The binder covers a patch of a bacterial carboxymuconolactone decarboxylase-like domain-containing protein, centred on a helix that displays histidine, tyrosine and glutamate side chains. Stretches near both ends of the target chain flank this helix.

Target sequence: MKHHKIVSNARELFGDIAPTFVRYSEEVLFEDVWRREQLSLRERSLLTVSALVAGGLTEQLHYHLHLAQENGLTEEELIEAMTHLAFYAGWPRAAAAIQVAKDVFQGNTEG

The binder is an antibody Fv, and its starting sequence is: VH: QVQLQESGPGLVKPSQTLSLTCSFSGFPFNTEAIRIGWIRQPSGKGLEWLAYIQADDKKFYNPSLKSRLTISKDTSKNQVSLKITSVTAADTAVYFCARFTGISIDYWGQGTLVTVSS VL: DIQMTQSTSSLSASVGDRVTITCRASQRLYGLVAWYQQKPGKAVKLLIYYSSKLESGVPSRFSGSGSGTDYTLTISSLQQEDFATYFCQQTLRRPPTFGQGTKLEIK

Computed backbone of the complex, before any changes:
Amino acid sequence: MKHHKIVSNARELFGDIAPTFVRYSEEVLFEDVWRREQLSLRERSLLTVSALVAGGLTEQLHYHLHLAQENGLTEEELIEAMTHLAFYAGWPRAAAAIQVAKDVFQGNTEG
Amino acid sequence: QVQLQESGPGLVKPSQTLSLTCSFSGFPFNTEAIRIGWIRQPSGKGLEWLAYIQADDKKFYNPSLKSRLTISKDTSKNQVSLKITSVTAADTAVYFCARFTGISIDYWGQGTLVTVSS
Amino acid sequence: DIQMTQSTSSLSASVGDRVTITCRASQRLYGLVAWYQQKPGKAVKLLIYYSSKLESGVPSRFSGSGSGTDYTLTISSLQQEDFATYFCQQTLRRPPTFGQGTKLEIK
Repeated sequence: MKHHKIVSNARELFGDIAPTFVRYSEEVLFEDVWRREQLSLRERSLLTVSALVAGGLTEQLHYHLHLAQENGLTEEELIEAMTHLAFYAGWPRAAAAIQVAKDVFQGNTEG
Repeated sequence: QVQLQESGPGLVKPSQTLSLTCSFSGFPFNTEAIRIGWIRQPSGKGLEWLAYIQADDKKFYNPSLKSRLTISKDTSKNQVSLKITSVTAADTAVYFCARFTGISIDYWGQGTLVTVSS
Repeated sequence: DIQMTQSTSSLSASVGDRVTITCRASQRLYGLVAWYQQKPGKAVKLLIYYSSKLESGVPSRFSGSGSGTDYTLTISSLQQEDFATYFCQQTLRRPPTFGQGTKLEIK
């Protein structure tokens, strides 16, 4: 989708200590893997969010929830995914992810 | 080439309803990834988000102003409109139409000045 | 709501100078910050998104950095066309909120 932004912040975080990791994140993960057509961007975002939830990786989840919405996942679908993962990844990890979702999705209701 | 252009009344009397229209072109408005909406700036002051709308008609409003705001769209005309009821001098500002993504506001109109004066 | 503070409202500089504009958030933003350039009578222009990523068509003398609550916009060698007002914005959640702006003026 031409107007969504799929980007890496790995250079800003790790460029001084892990240049190869940064290069693979930029050139391979975001410029190749994310752009392969075997899975849609929607499917890739759901997969990525699920991995971050299951791993307890809430730091990166803030960005990926915004990207998931840009890739066509609704707030309701993302909450459903986290609820589903409570049974497979553990309730504390699902609850932490739902807290991040609350922070990201917090806004005014429809008029 | 993405374009957004505001049109508005220029002058509005206190207690009346301010109506603004944004005409946009150069992109499809058919995904939840894109929102079109409104930001205002009183003279010499900061920027304040008012509202935006998604292609599926989901609407989002600044909670500080929600009771006075109505956003709508006309997909056939590529237009998004905002109404602000019961205006006062505090509503005098430049009003911008803008395109919002999840992580930025990537295109803005030039803005239209609205003055609320007796 | 997340408060965005630009402590400097006005800054004087000369062509060729390196300029840094700072922005502080009332809570962690996880890199979800954008920077904008505003000139009178012109459309506002996106410069930087996701704290450090350069928008297409923006000159490479602009850069962004930061983490946590503290973010900066840097112009490495100021040009005549760079005299403008600069705003930061948090993109973490609704309502989107902005710093009050930093006006960059000719010294």

Numbering runs sequentially along each chain, with binder residues marked heavy or light. All structures and outcomes here come from computational prediction, and none has been measured.

## Mutant 1: light 32

Light Leu32→Trp enlarges a CDR-L1 residue that rests against target His62 and His66. The mutant comes out behind the starting design in the prediction. It has no reliable pose, but tryptophan may be too bulky beside the histidines.

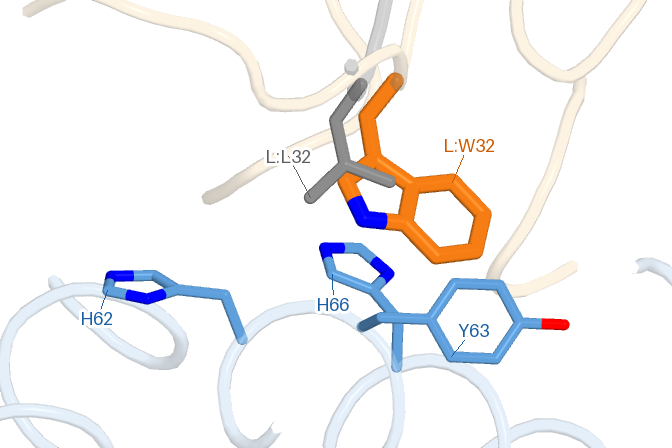
Light Leu32→Trp, old side chain gray and new orange, with target His62, Tyr63 and His66 in blue. These views use one predicted model apiece and draw its polar contacts as dashes; the discussion ignores those that don't recur across predictions.

## Mutant 2: heavy 103, light 94

Heavy Ile103→Tyr changes a CDR-H3 residue touching target Lys5 and His66. Light Arg94→Tyr, in CDR-L3, replaces a salt bridge partner of target Glu75 that also hydrogen-bonds to the target Phe105 backbone. A weaker binder is expected, and either replacement could be responsible.

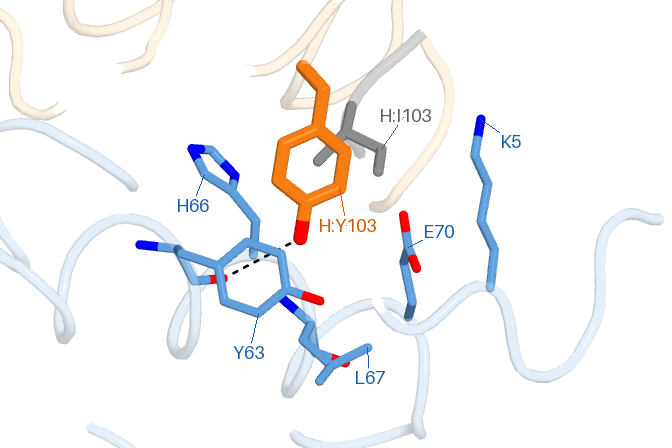
Heavy Ile103→Tyr among target Lys5, Tyr63, His66, Leu67 and Glu70.

## Mutant 3: light 93

Light Arg93→Tyr alters a CDR-L3 residue lying against target Asp103. The prediction puts it behind, perhaps because a positive charge suits that acidic neighbour better than a neutral ring does.

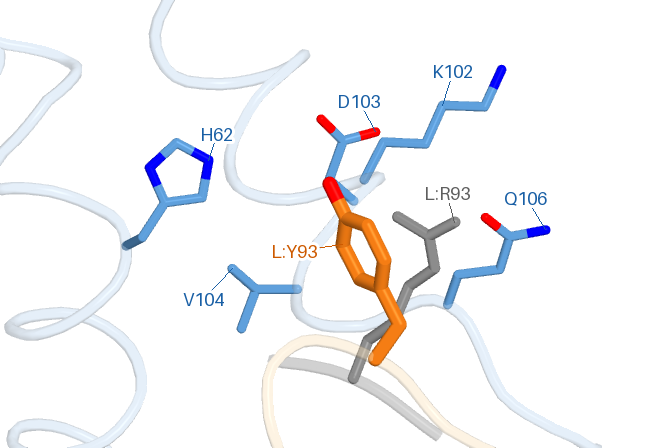
Light Arg93→Tyr, laid onto the earlier pose, near target Asp103, Val104 and Gln106.

## Mutant 4: heavy 61, light 52

Heavy Tyr61→Arg changes a contact with target Gly111, and light Ser52→Trp replaces a hydrogen-bond partner of target Glu12. This is expected to be a weaker binder. The complex is too uncertain for its contacts to explain why.

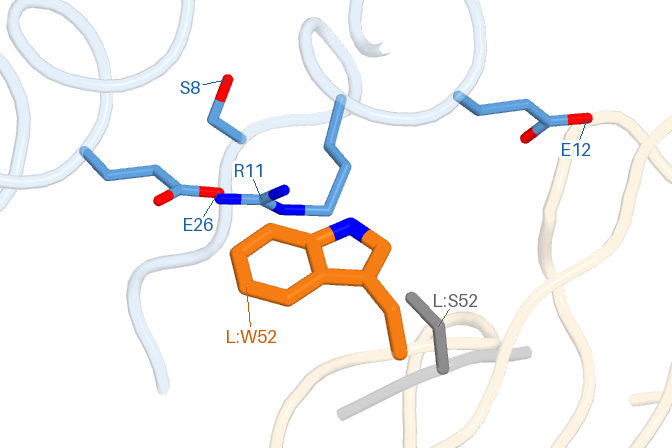
Light Ser52→Trp near target Ser8, Arg11 and Glu12.

## Mutant 5: heavy 58, light 55

Heavy Lys58→Arg affects a residue with no steady target contact, while light Glu55→Arg reverses a charge paired with target Lys5. The pair falls behind in the prediction. Repulsion from that lysine is plausible, though not tested alone.

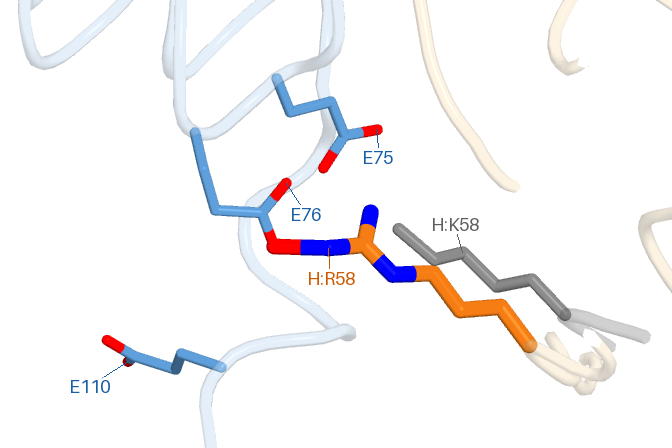
Heavy Lys58→Arg near target Glu75, Glu76 and Glu110.

## Mutant 6: heavy 61 and 102

Heavy Tyr61→Leu, beside target Gly111, accompanies heavy Gly102→Lys in CDR-H3, where the glycine backbone hydrogen-bonds to target His66 and Glu70. Predicted binding is weaker, and no dependable pose shows the cause.

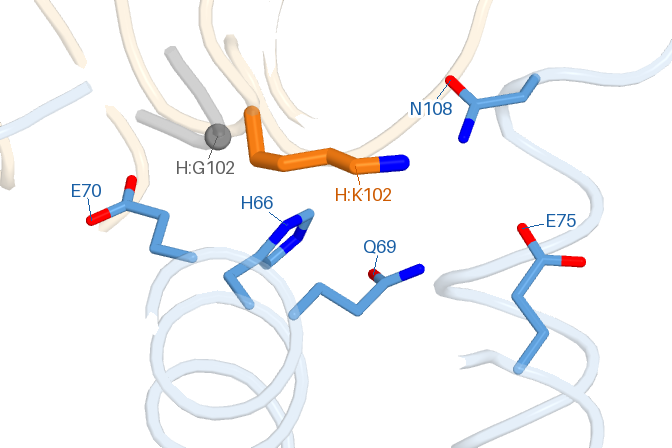
Heavy Gly102→Lys beside target His66, Gln69 and Glu70.

## Mutant 7: heavy 102, light 30

Heavy Gly102→Val replaces the same glycine, and light Tyr30→Phe removes the hydroxyl from a ring touching target Glu59 and His62. This mutant also trails in the prediction. Branched valine might strain the loop, or the hydroxyl might matter.

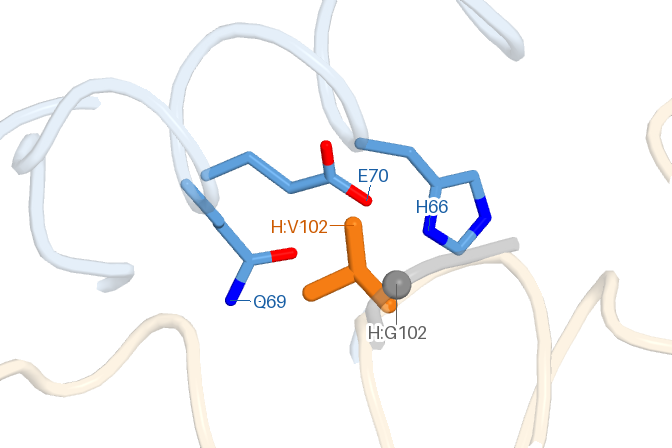
Heavy Gly102→Val beside target His66, Gln69 and Glu70.

## Mutant 8: heavy 102, light 94

Heavy Gly102→Tyr adds a ring by the target's central helix, while light Arg94→Lys keeps the charge facing target Glu75. Together they are expected to make a weaker binder. Their effects cannot be separated, and the starting design remains the best design so far.

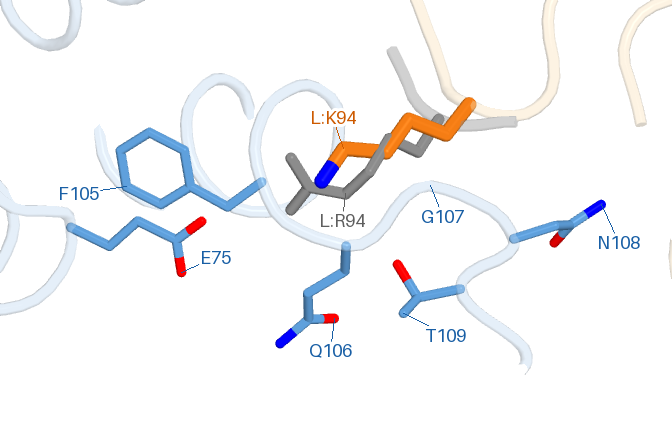
Light Arg94→Lys near target Glu75, Phe105 and Gln106.

## Mutant 9: heavy 103

Heavy Ile103→Phe replaces the isoleucine that touches target Lys5 and His66 and bonds through its backbone to target Glu70. It comes out ahead in the prediction and is carried forward.

The ring nestles against target Tyr63, His66, Leu67 and Glu70, and light Ser52 gains a hydrogen bond to target Asn9. A broad, nonpolar ring probably covers this face of the helix more fully than isoleucine can.

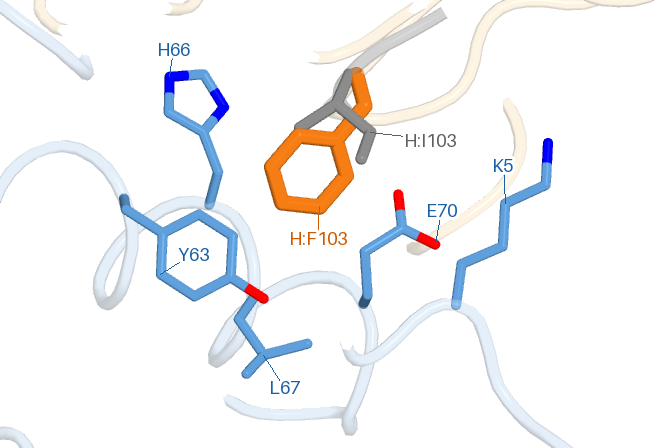
Heavy Ile103→Phe among target Tyr63, His66, Leu67 and Glu70.

## Mutant 10: light 32 and 94

Light Leu32→Ile shifts a side-chain branch next to target His62 and His66. Light Arg94→His shortens the residue reaching target Glu75, Phe105 and Gln106. The mutant is expected to be a far weaker binder than the best design so far. Poorer fit against the histidines could contribute, but no trustworthy pose confirms it.

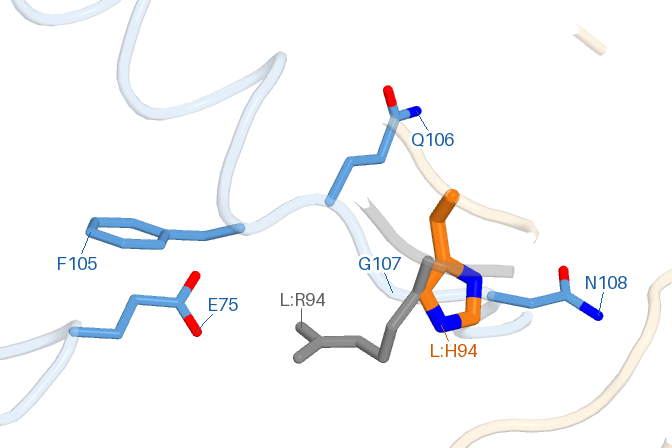
Light Arg94→His near target Glu75, Phe105 and Gln106.

## Mutant 11: heavy 103, light 94

Heavy Phe103→Tyr adds a hydroxyl to the ring lying on target Tyr63 and Leu67, and light Arg94→Leu removes the charge opposite target Glu75. The prediction places this far behind. Burying a hydroxyl without a partner may be costly, although the leucine could also contribute.

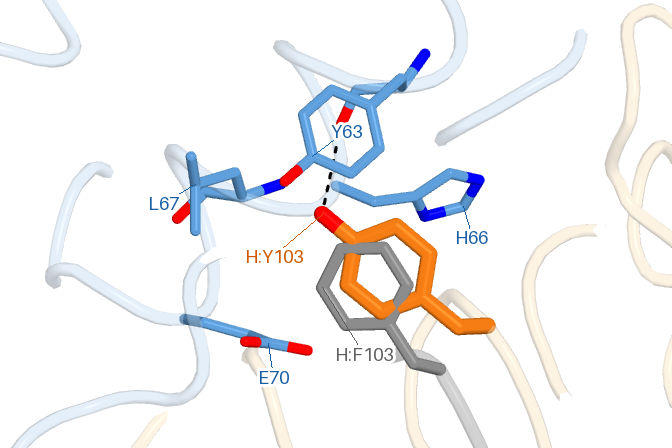
Heavy Phe103→Tyr among target Tyr63, His66, Leu67 and Glu70.

## Mutant 12: light 92 and 94

Light Leu92→Thr shrinks a residue touching target His62, with a backbone bond to target His66. Light Arg94→Gly removes the side chain bridging to target Glu75. The mutant comes out about level in the prediction and is not kept.

Both new residues only graze the target, and salt bridges to target Lys5 and Glu76 disappear. However, heavy Glu32 and heavy Arg35 gain hydrogen bonds to the target backbone at Glu75 and Phe105, respectively, which may compensate.

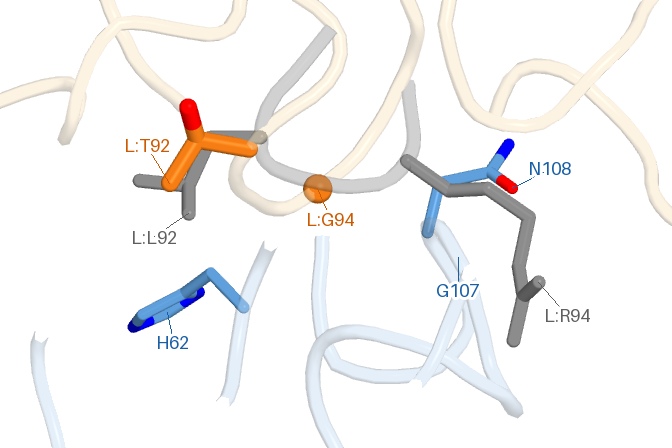
Light Arg94→Gly and Leu92→Thr, with the old binder laid onto the new pose, near target His62, Gly107 and Asn108.

## Mutant 13: heavy 102, light 53

Heavy Gly102→His adds a side chain by target His66 and Glu70. Light Lys53→Gln neutralizes a CDR-L2 residue that contacts target Val7 and Ser8 and pairs with target Glu12. A stronger binder is expected, and both replacements are kept.

The histidine lies against target His66, Gln69 and Glu70, while the glutamine touches target Val7 and hydrogen-bonds to target Asn9. Target Lys2 gains a salt bridge with heavy Asp106 but also nears the like-charged heavy Arg99. Added packing on the helix may explain the gain, though neither replacement is isolated.

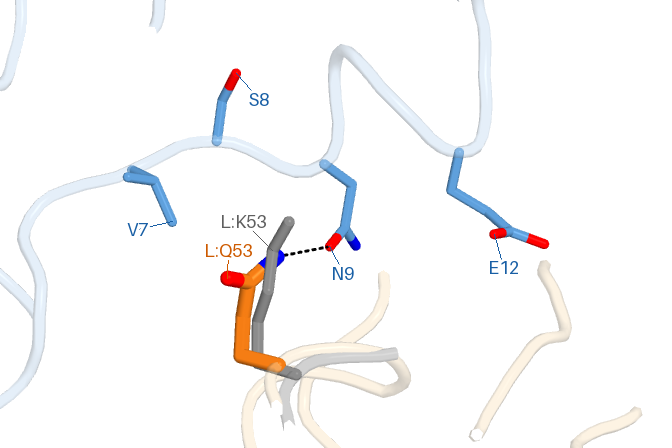
Light Lys53→Gln near target Val7, Ser8, Asn9 and Glu12.

## Mutant 14: heavy 101 and 102

Heavy Thr101→Asp puts a charge where threonine just brushes target His4 and Glu70. Heavy His102→Tyr enlarges the ring on target His66, Gln69 and Glu70. This pair comes out ahead in the prediction, becoming the best design so far.

The tyrosine keeps the histidine's contacts, and the aspartate forms a salt bridge with target Lys5, which heavy Phe103 now touches too. Both interactions with target Lys2 vanish. The new bridge, the larger ring or both may outweigh the aspartate's closeness to negative target Glu70.

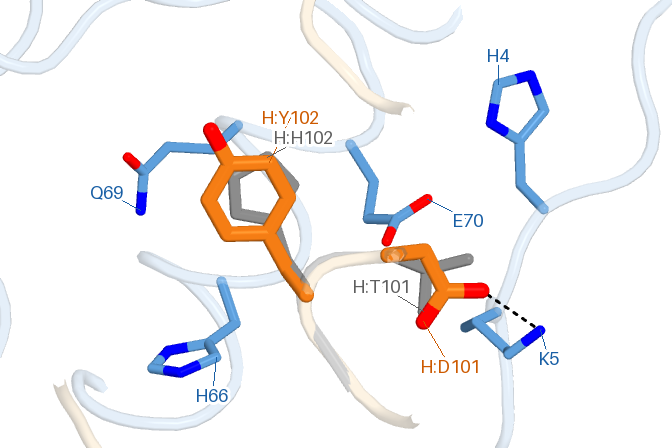
Heavy His102→Tyr and Thr101→Asp near target Lys5, His66, Gln69 and Glu70.

## Mutant 15: heavy 102

Heavy Tyr102→Gly removes the ring from target His66, Gln69 and Glu70. The result is expected to be a weaker binder. Glycine offers only backbone hydrogen bonds, and new contacts between light Tyr49 and target His4 apparently do not compensate. This single replacement suggests that the ring's packing helps here, even though mutant 8 carried it and fell behind in another setting.

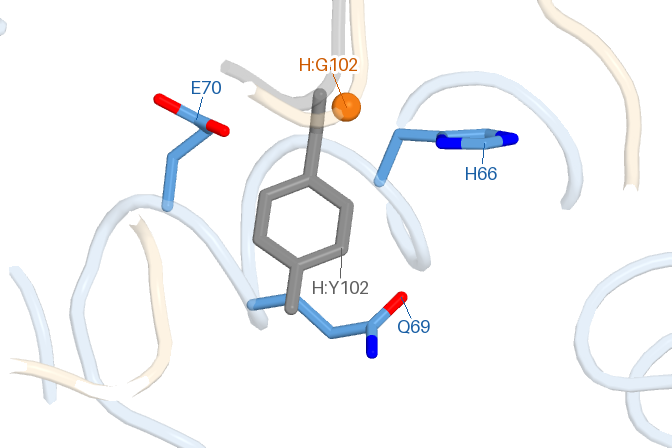
Heavy Tyr102→Gly beside target His66, Gln69 and Glu70.

## Mutant 16: light 94

Light Arg94→Gln neutralizes the residue contacting target Glu75, Phe105 and Gly107. Predicted binding is about unchanged, so arginine stays. Glutamine touches and hydrogen-bonds to target Gln106 instead, suggesting that the salt bridge is replaceable.

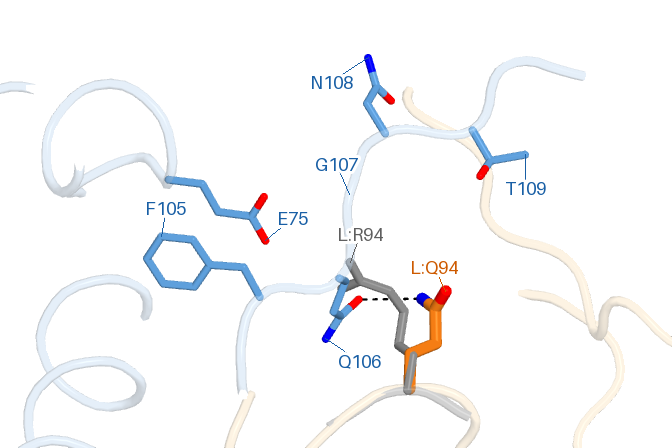
Light Arg94→Gln near target Glu75, Phe105, Gln106 and Gly107.

## Mutant 17: heavy 103, light 50

Heavy Phe103→Tyr again adds a hydroxyl against the central helix, now with light Tyr50→Trp, which enlarges a ring touching target Val7, Asn9 and Tyr63. The mutant lands far behind in the prediction, without a credible pose. Both old rings meet target Tyr63, so crowding there is one possible cause.

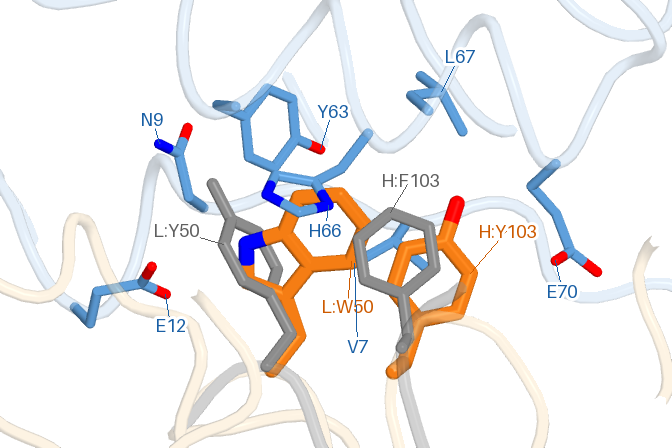
Heavy Phe103→Tyr and light Tyr50→Trp near target Val7, Asn9, Tyr63 and Leu67.

## What this target wants

The best design overall is mutant 14, carrying heavy Thr101→Asp, Gly102→Tyr and Ile103→Phe, plus light Lys53→Gln. It is expected to be a far stronger binder than the start, although its modelled interface is only moderately confident.

Final sequence: VH: QVQLQESGPGLVKPSQTLSLTCSFSGFPFNTEAIRIGWIRQPSGKGLEWLAYIQADDKKFYNPSLKSRLTISKDTSKNQVSLKITSVTAADTAVYFCARFDYFSIDYWGQGTLVTVSS VL: DIQMTQSTSSLSASVGDRVTITCRASQRLYGLVAWYQQKPGKAVKLLIYYSSQLESGVPSRFSGSGSGTDYTLTISSLQQEDFATYFCQQTLRRPPTFGQGTKLEIK

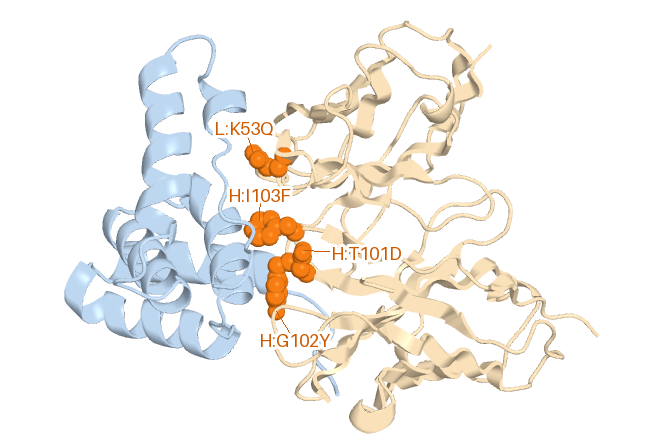
The final complex, target pale blue and binder pale orange, with side chains that differ from the start as orange spheres.

The predictions favor two CDR-H3 rings on the target helix from Tyr63 to Glu70: phenylalanine at heavy 103 and tyrosine at heavy 102, each supported by a single replacement. Aspartate at heavy 101, facing target Lys5, and glutamine at light 53 are favored only as members of pairs.

Around this core, the predictions favor keeping light Leu32 against the target histidines and arginine at light 93. Light Tyr50 and Glu55 also look worth retaining, on less direct evidence. Light 94 is more permissive, accepting glutamine, or glycine alongside light Thr92.

The predictions argue against tryptophan at light 32 and tyrosine at light 93. They also discourage tyrosine at heavy 103, which comes out behind every time, though always with a second replacement.